# Side-chain swaps in a minibinder against a glutaredoxin domain

A tyrosine sits on a loop of the target, offering a binder both an aromatic ring to lean on and a hydroxyl for hydrogen bonding. The target is a glutaredoxin domain-containing protein from Bacillaceae, and the binder is a helical minibinder of 93 residues.

Target sequence: MSKVVVYVSEVNEPSKKVIELLNEYKITFEMKNVTVDKTYLQELQTKGIYGTPATEIDGEFILGYQKNKLKYALGLDDVSHYSSLFDGFNS

Starting binder: SLPPAAQAEAAALRAQIAPLEAQMDPYNERILALPLEDVDDDMVRAADGPGEVRRMYREQEAAEREHRRLVRPPRPLFRRVQRLQRRLRRVES

This is the structural model for those sequences.
């Protein structure tokens, strides 16, 4: 199971969209609200990330609501016909 | 808890960081308000015609351009704050 941390801002609609996506696919995640605690913004900027939402998946960050990239990193992307058949067989 | 000498160094670093963070605040406020999001197939499918699709891509590109504009000028300030914060973490570790 991938470790997922999402840095969000309450003034930011794409932050809401990331949370909605993760909830839709029942992904367990830790949420760090930079609006509530500015040290979370400091954490991001130390890592070279400027802005929210920022989704950390196994140590790698995705900045913004990038639906396809998020789904791919979480293993939720639609796979080809052949890959889907094999995954369904081995689930 | 830290030894007295380390506590003093941490306090001095915090005093240097605080005014720099105040200079960062207006940039951070604007950066955090940017709607950073990609247009995806579901949005295109739901769009009310090709004019709306073109508007969506223009808005995405505008937000990306504004993000670069907001981050670039204060970059030396961001880097200086980051160096001081790293030093502070070492003192407090």
């Amino acid at each position: 199971m991938s470790k997922v941390v999402v840095y969000v801002s309450e003034v930011n609609e794409p932050s809401k969209k990331v949370i909605e996506l993760l909830n839709e696919y029942k992904i367990t995640f830790e949420m760090k609200n930079v609006t509530v605690d500015k040290t979370y913004l400091q954490e991001l900027q130390t890592k070279g990330i400027y802005g929210t939402p920022a989704t950390e998946i196994d140590g790698e960050f995705i900045l913004g609501y990038q639906k396809n990239k998020l789904k791919y990193a979480l293993g939720l992307d639609d796979v080809s016909h052949y890959s889907s058949l094999f995954d369904g067989f081995n689930s | 808890s830290l030894p007295p000498a380390a506590q003093a160094e941490a306090a001095a670093l915090r005093a240097q960081i605080a005014p720099l963070e105040a200079q960062m605040d207006p940039y951070n406020e604007r950066i955090l308000a940017l709607p950073l999001e990609d247009v995806d197939d579901d949005m295109v499918r739901a769009a009310d015609g090709p004019g709306e699709v073109r508007r969506m891509y223009r808005e995405q590109e505008a937000a990306e351009r504004e993000h670069r504009r907001l981050v670039r000028p204060p970059r030396p300030l961001f880097r200086r704050v980051q160096r001081l914060q790293r030093r502070l973490r070492r003192v407090e570790s």

That tyrosine, the target's Tyr50, faces the binder's third helix. The binder's first helix lies against target Val34 and Leu41, and the loop after it runs alongside target Tyr65.

The structures, and every verdict on whether binding rises, falls or holds, come from computation rather than measurement. Each candidate carries swaps in the binder and is compared with the reference, the best design so far.

1. What happens if we change proline 76 to arginine and leucine 84 to proline? Predicted binding is improved, and this candidate becomes the reference. Both positions lie in the third helix, and neither has a lasting target contact before or after. Elsewhere, binder Arg75 settles against target Tyr50, while binder Phe78 moves from that ring to target Gln45 and Thr46. Hydrogen bonds from binder Glu21 to target Gln42 and from binder Gln82 to the target's Gln45 backbone disappear. Since prolines bend helices, the gain may reflect a reseated helix, but neither swap can be credited alone.

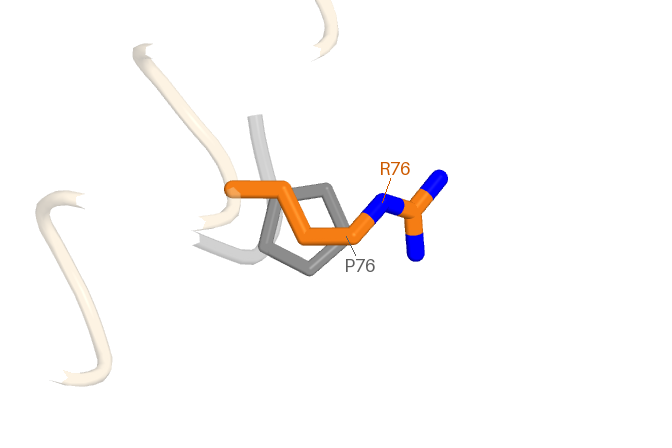
Proline 76 to arginine, with the old side chain gray and the new one orange; target residues, blue in close-ups, are too distant to appear here. The close-ups each come from a single predicted structure, whose polar contacts are dashed; only those that persist from model to model count as bonds in the text.

2. Does changing asparagine 28 to aspartate and aspartate 38 to glutamate matter? Predicted binding is essentially unchanged, so the reference stays. In the first helix, residue 28 still rests on target Leu41 and hydrogen-bonds to Gln45. In the loop, residue 38 still touches target Gln66 and bonds to Tyr65 through backbone atoms, which either acid can supply.

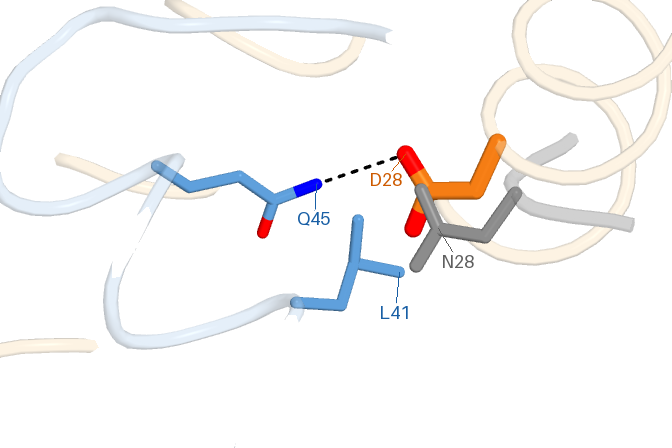
Asparagine 28 to aspartate, beside target Leu41 and Gln45.

3. Suppose aspartate 38 to glutamate comes with methionine 56 to lysine? The candidate is predicted to bind about as well as the reference and is set aside. Residue 38 keeps its contacts, and position 56 in the third helix has no stable target partner. Binder Met43 gains a contact with target Tyr65, without evident benefit.

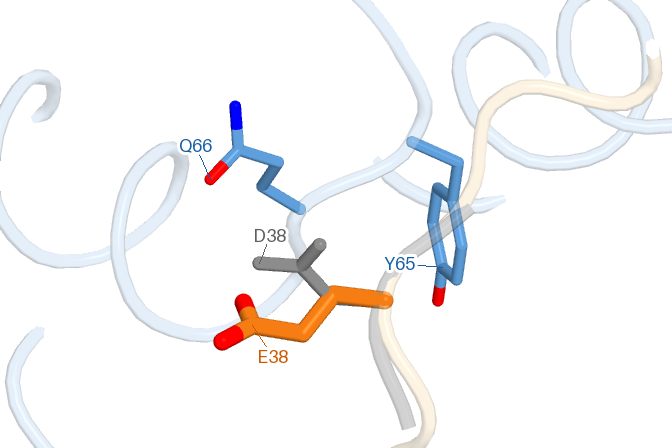
Aspartate 38 to glutamate, with target Tyr65 and Gln66.

4. What about glutamate 21 to aspartate with proline 35 to alanine? Predicted binding holds level, and neither swap is kept. Binder Glu21, in the first helix, only grazes target Gln42, so the shorter acid has little to lose. Alanine in the binder's loop meets target Pro14 as proline does, suggesting that this contact needs no ring.

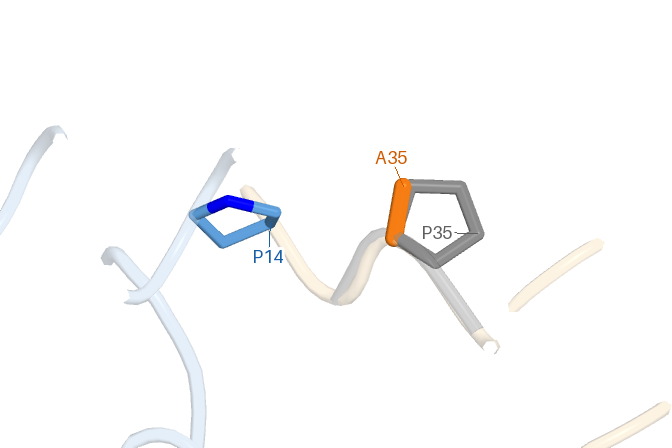
Proline 35 to alanine, next to target Pro14.

5. How does the binder respond to glutamate 37 to glycine and aspartate 42 to tryptophan? It is predicted to bind far more weakly, and the reference stands. Binder Glu37 lies against target Pro14, Lys17 and Tyr65 and forms a salt bridge with that lysine, whereas glycine merely brushes Tyr65. In the second helix, tryptophan gives up the salt bridge from Asp42 to target Lys67 and finds no replacement. Lost charge pairing, lost packing and a more flexible loop could all contribute.

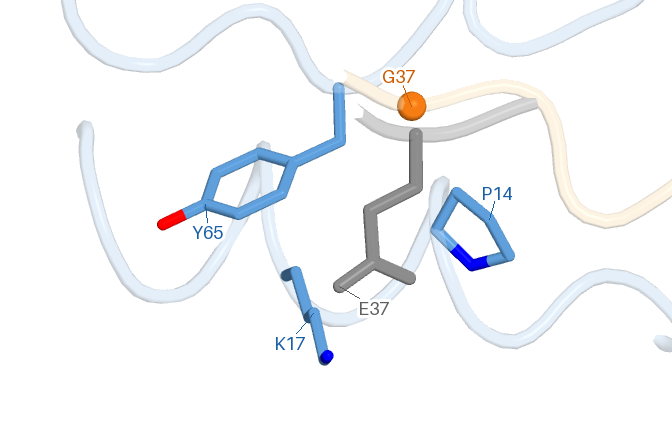
Glutamate 37 to glycine, with target Pro14, Lys17 and Tyr65.

6. What follows from leucine 32 to asparagine and alanine 33 to isoleucine? Predicted binding is greatly reduced, and the candidate is dropped. In the reference, Leu32 near the end of the first helix nestles among target Val34, Leu41, Gly51 and Thr52, with a backbone hydrogen bond to Asn12. Binder Ala33 just skims target Val11 and Asn12. The candidate cannot be placed reliably on the target, so we can only infer that a polar amide suits this largely nonpolar pocket poorly, or that isoleucine crowds its edge.

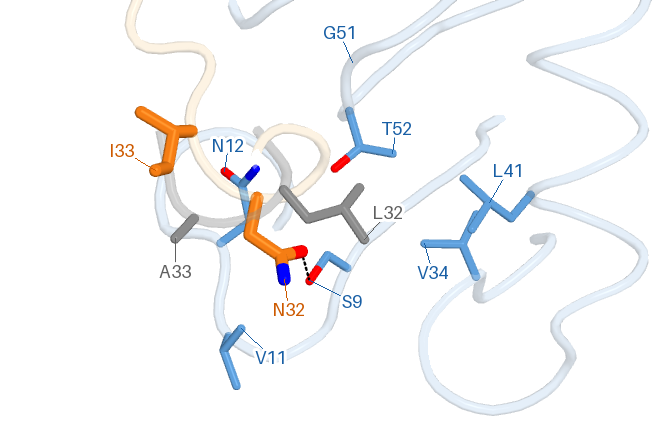
Leucine 32 to asparagine and alanine 33 to isoleucine, among target residues including Asn12, Val34, Leu41 and Thr52.

7. And if asparagine 28 to aspartate is paired with proline 74 to aspartate? This candidate is predicted to bind more tightly, and both swaps enter the reference. Residue 28 keeps its contacts with target Leu41 and Gln45. In the third helix, Asp74 rests against target Tyr50, which the proline scarcely reaches. The swap at 28 brought no evident gain in candidate 2, so closer packing or a more regular helix at 74 is a plausible cause, though that swap is not tested alone.

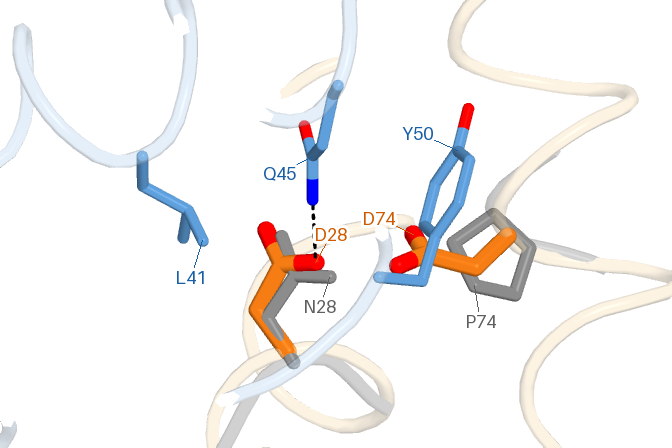
Asparagine 28 to aspartate and proline 74 to aspartate, with target Leu41, Gln45 and Tyr50.

8. What do proline 35 to methionine and methionine 43 to aspartate do? They leave predicted binding about where it is, and are not carried forward. Methionine at 35 reaches target Glu13 as well as Pro14, while position 43 in the second helix loses a faint touch on target Lys17. As with alanine, position 35 appears accommodating.

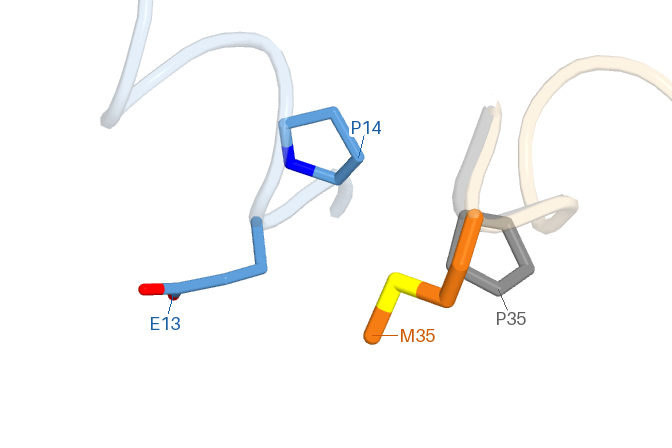
Proline 35 to methionine, beside target Glu13 and Pro14.

9. What should we expect from glutamate 37 to leucine with arginine 89 to threonine? Predicted binding is about unchanged, as the reference remains in place. Leucine forfeits the salt bridge but still covers target Pro14, Lys17 and Tyr65, and position 89 in the third helix stays off the interface. Binder Asp40 gains a hydrogen bond to target Tyr65, and binder Asp41 a salt bridge to target Lys67. Bulk at 37 may matter more than charge, or these new bonds may compensate.

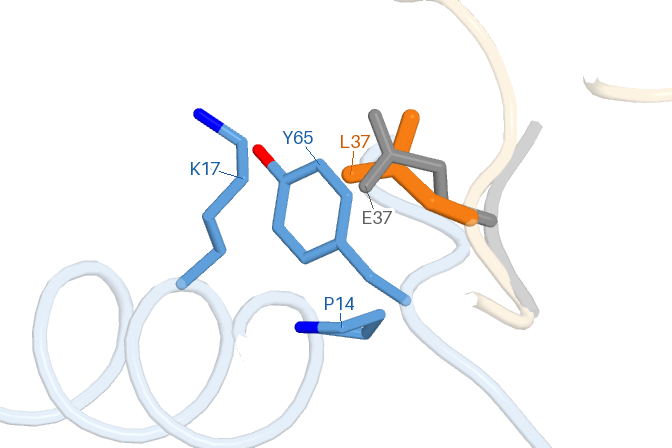
Glutamate 37 to leucine, with target Pro14, Lys17 and Tyr65.

10. What if glutamate 37 to leucine comes with isoleucine 31 to serine? Predicted binding falls steeply, so we keep the reference. No trustworthy bound arrangement emerges for this candidate. Because Leu37 is tolerated in candidate 9, suspicion falls on the serine. Binder Ile31 makes only glancing contact with target Tyr50 and Gly51, too little to explain the loss, but it may brace the first helix beside binder Leu32.

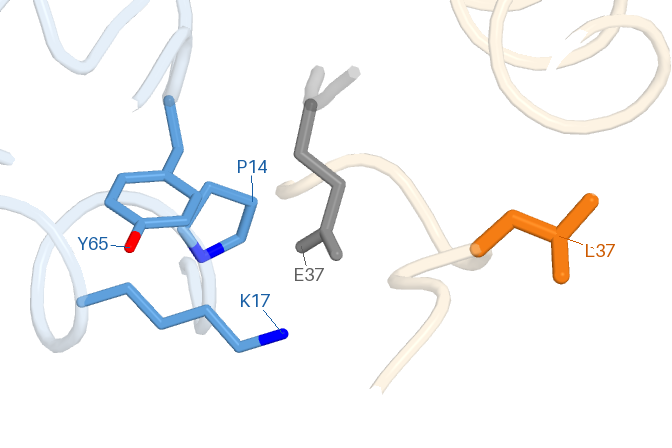
Glutamate 37 to leucine, with the candidate laid onto the reference's pose beside target Pro14, Lys17 and Tyr65.

11. How do proline 35 to leucine and leucine 36 to histidine fare? The pair is predicted to bind more weakly and is discarded. Residue 35 still meets target Pro14, and residue 36 keeps its contact with target Leu63 and its backbone bond to Tyr65. Binder Asp25 even gains a salt bridge to target Lys38, and binder Ile31 closes on target Tyr50. These contacts do not explain the decline, although polar histidine may suit the surface at target Leu63 less well than leucine.

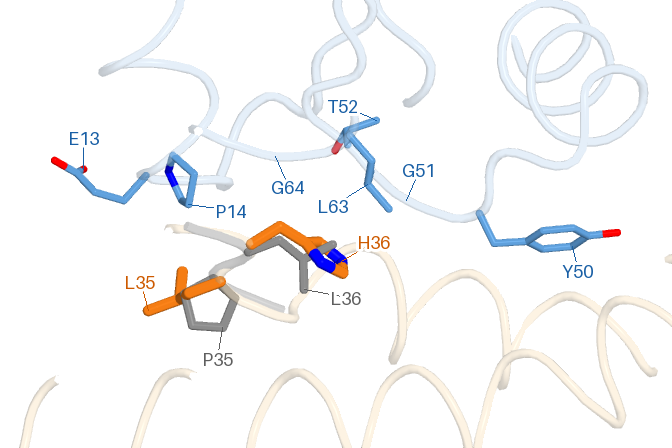
Leucine 36 to histidine and proline 35 to leucine, near target residues including Pro14, Thr52 and Leu63.

12. Where do aspartate 28 to leucine and glutamate 37 to leucine take us? Predicted binding is reduced, and the reference holds. Binder Leu37 behaves as in candidate 9, with the same new bonds nearby. Leucine at 28 still touches target Leu41, but its side chain cannot hydrogen-bond to target Gln45 as asparagine and aspartate do. That loss is the likelier cause, even though binder Asp74 picks up a bond to the same glutamine.

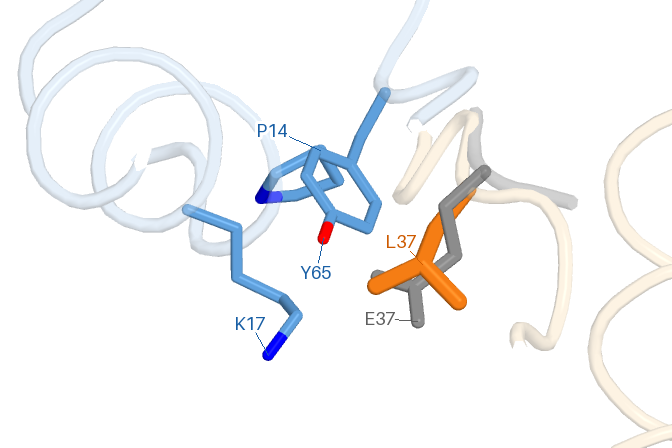
Glutamate 37 to leucine, shown against target Pro14, Lys17 and Tyr65.

13. What comes of leucine 32 to glutamate together with leucine 36 to alanine? Much weaker binding is predicted, and neither swap survives. Glutamate makes none of leucine's contacts in the pocket around target Val34 and Leu41. Alanine loses target Leu63 and the backbone bond to Tyr65, only grazing Gln66. The whole binder shifts, and its Leu34 loses a backbone hydrogen bond to target Asn12. The cost of burying a charge and the loss of nonpolar bulk may together dislodge it.

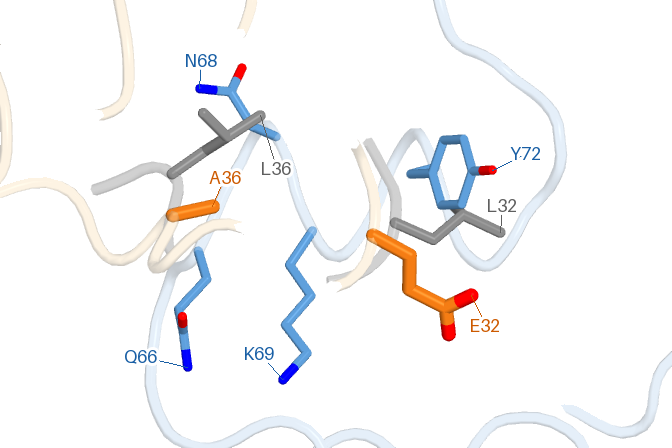
Leucine 32 to glutamate and leucine 36 to alanine, with the reference laid onto the candidate's pose near target Gln66, Asn68, Lys69 and Tyr72.

14. What is the effect of aspartate 38 to proline and arginine 75 to glutamine? Predicted binding is reduced, leaving the reference as it is. Proline still touches target Gln66, but the backbone bond to Tyr65 is gone, as is the contact between binder Asp40 and target Lys67. Binder Gln75 stays on target Tyr50, joined by binder Ile31. Proline is the likelier culprit, since it restricts the loop and lacks the backbone amide hydrogen that aspartate and glutamate both have.

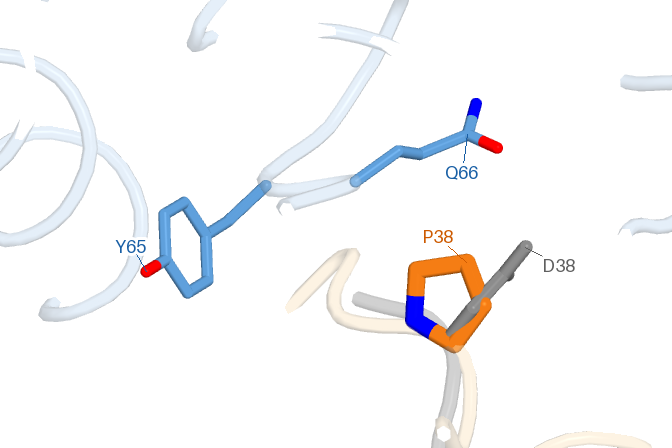
Aspartate 38 to proline, beside target Tyr65 and Gln66.

15. How about leucine 36 to phenylalanine with phenylalanine 78 to tyrosine? This candidate is predicted to bind more weakly and is passed over. Binder Phe36 keeps the backbone bond to target Tyr65 but loses contact with Leu63. Binder Tyr78 stays against target Gln45 and Thr46 and adds hydrogen bonding to the latter, while binder Asp25 and Ile31 gain the contacts seen in candidate 11. A poor fit for the flat ring at 36 may outweigh these additions.

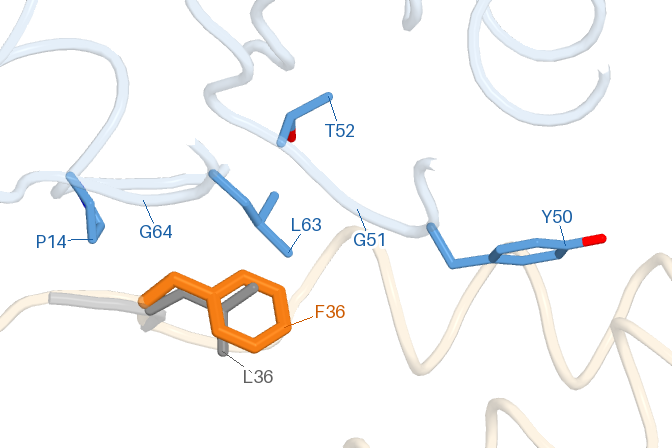
Leucine 36 to phenylalanine, among target residues including Pro14, Tyr50 and Leu63.

16. Do arginine 75 to leucine and glutamine 85 to arginine make a difference? Predicted binding stays much the same, and the reference is retained. In the third helix, Leu75 lies on target Tyr50 as arginine does, suggesting that this contact needs no charge. Binder Arg85 meets target Gln42 more fully and binder Ile31 settles on target Tyr50, while binder Leu34 loses its backbone bond to target Asn12.

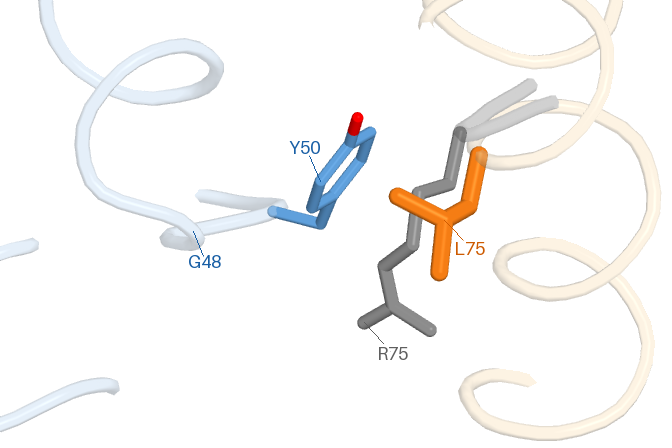
Arginine 75 to leucine, with target Gly48 and Tyr50.

The best design overall is candidate 7, which is predicted to bind far more tightly than the start, with a confidently modelled interface. It carries asparagine 28 to aspartate, proline 74 to aspartate, proline 76 to arginine and leucine 84 to proline.

Final binder: SLPPAAQAEAAALRAQIAPLEAQMDPYDERILALPLEDVDDDMVRAADGPGEVRRMYREQEAAEREHRRLVRPDRRLFRRVQRPQRRLRRVES

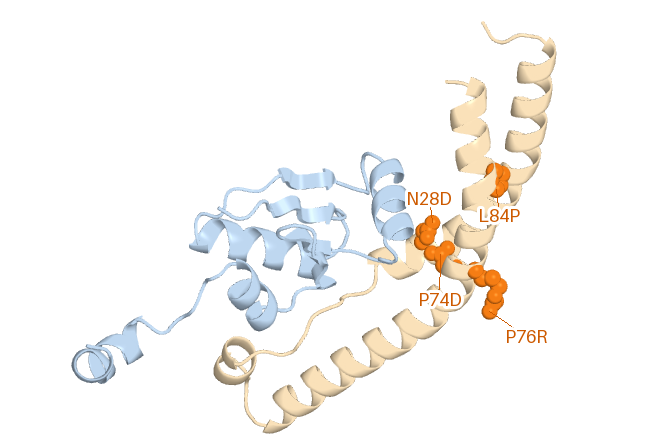
The final complex, with the target pale blue, the binder pale orange and the side chains that differ from the start as orange spheres.

So what does this target want? Reading across paired swaps, the predictions favor leucine at binder position 32, in the pocket of target Val34, Leu41, Gly51 and Thr52, with isoleucine beside it at 31. They favor another leucine at 36 against target Leu63, and a small hydrogen-bonding side chain at 28 for target Gln45. The binder's loop does best with backbone bonds from 36 and 38 to target Tyr65, enough bulk at 37 to cover target Pro14 and Lys17, and a nearby acid such as Asp42 for target Lys67. In the preferred third helix, binder Val71, Asp74 and Arg75 gather around target Tyr50, and binder Phe78 lies on target Gln45 and Thr46.

Binder positions 35 and 75 allow some variety. The predictions disfavor candidates with polar residues at 31 or 32, rings or alanine at 36, leucine at 28, proline at 38, or glycine at 37 together with tryptophan at 42.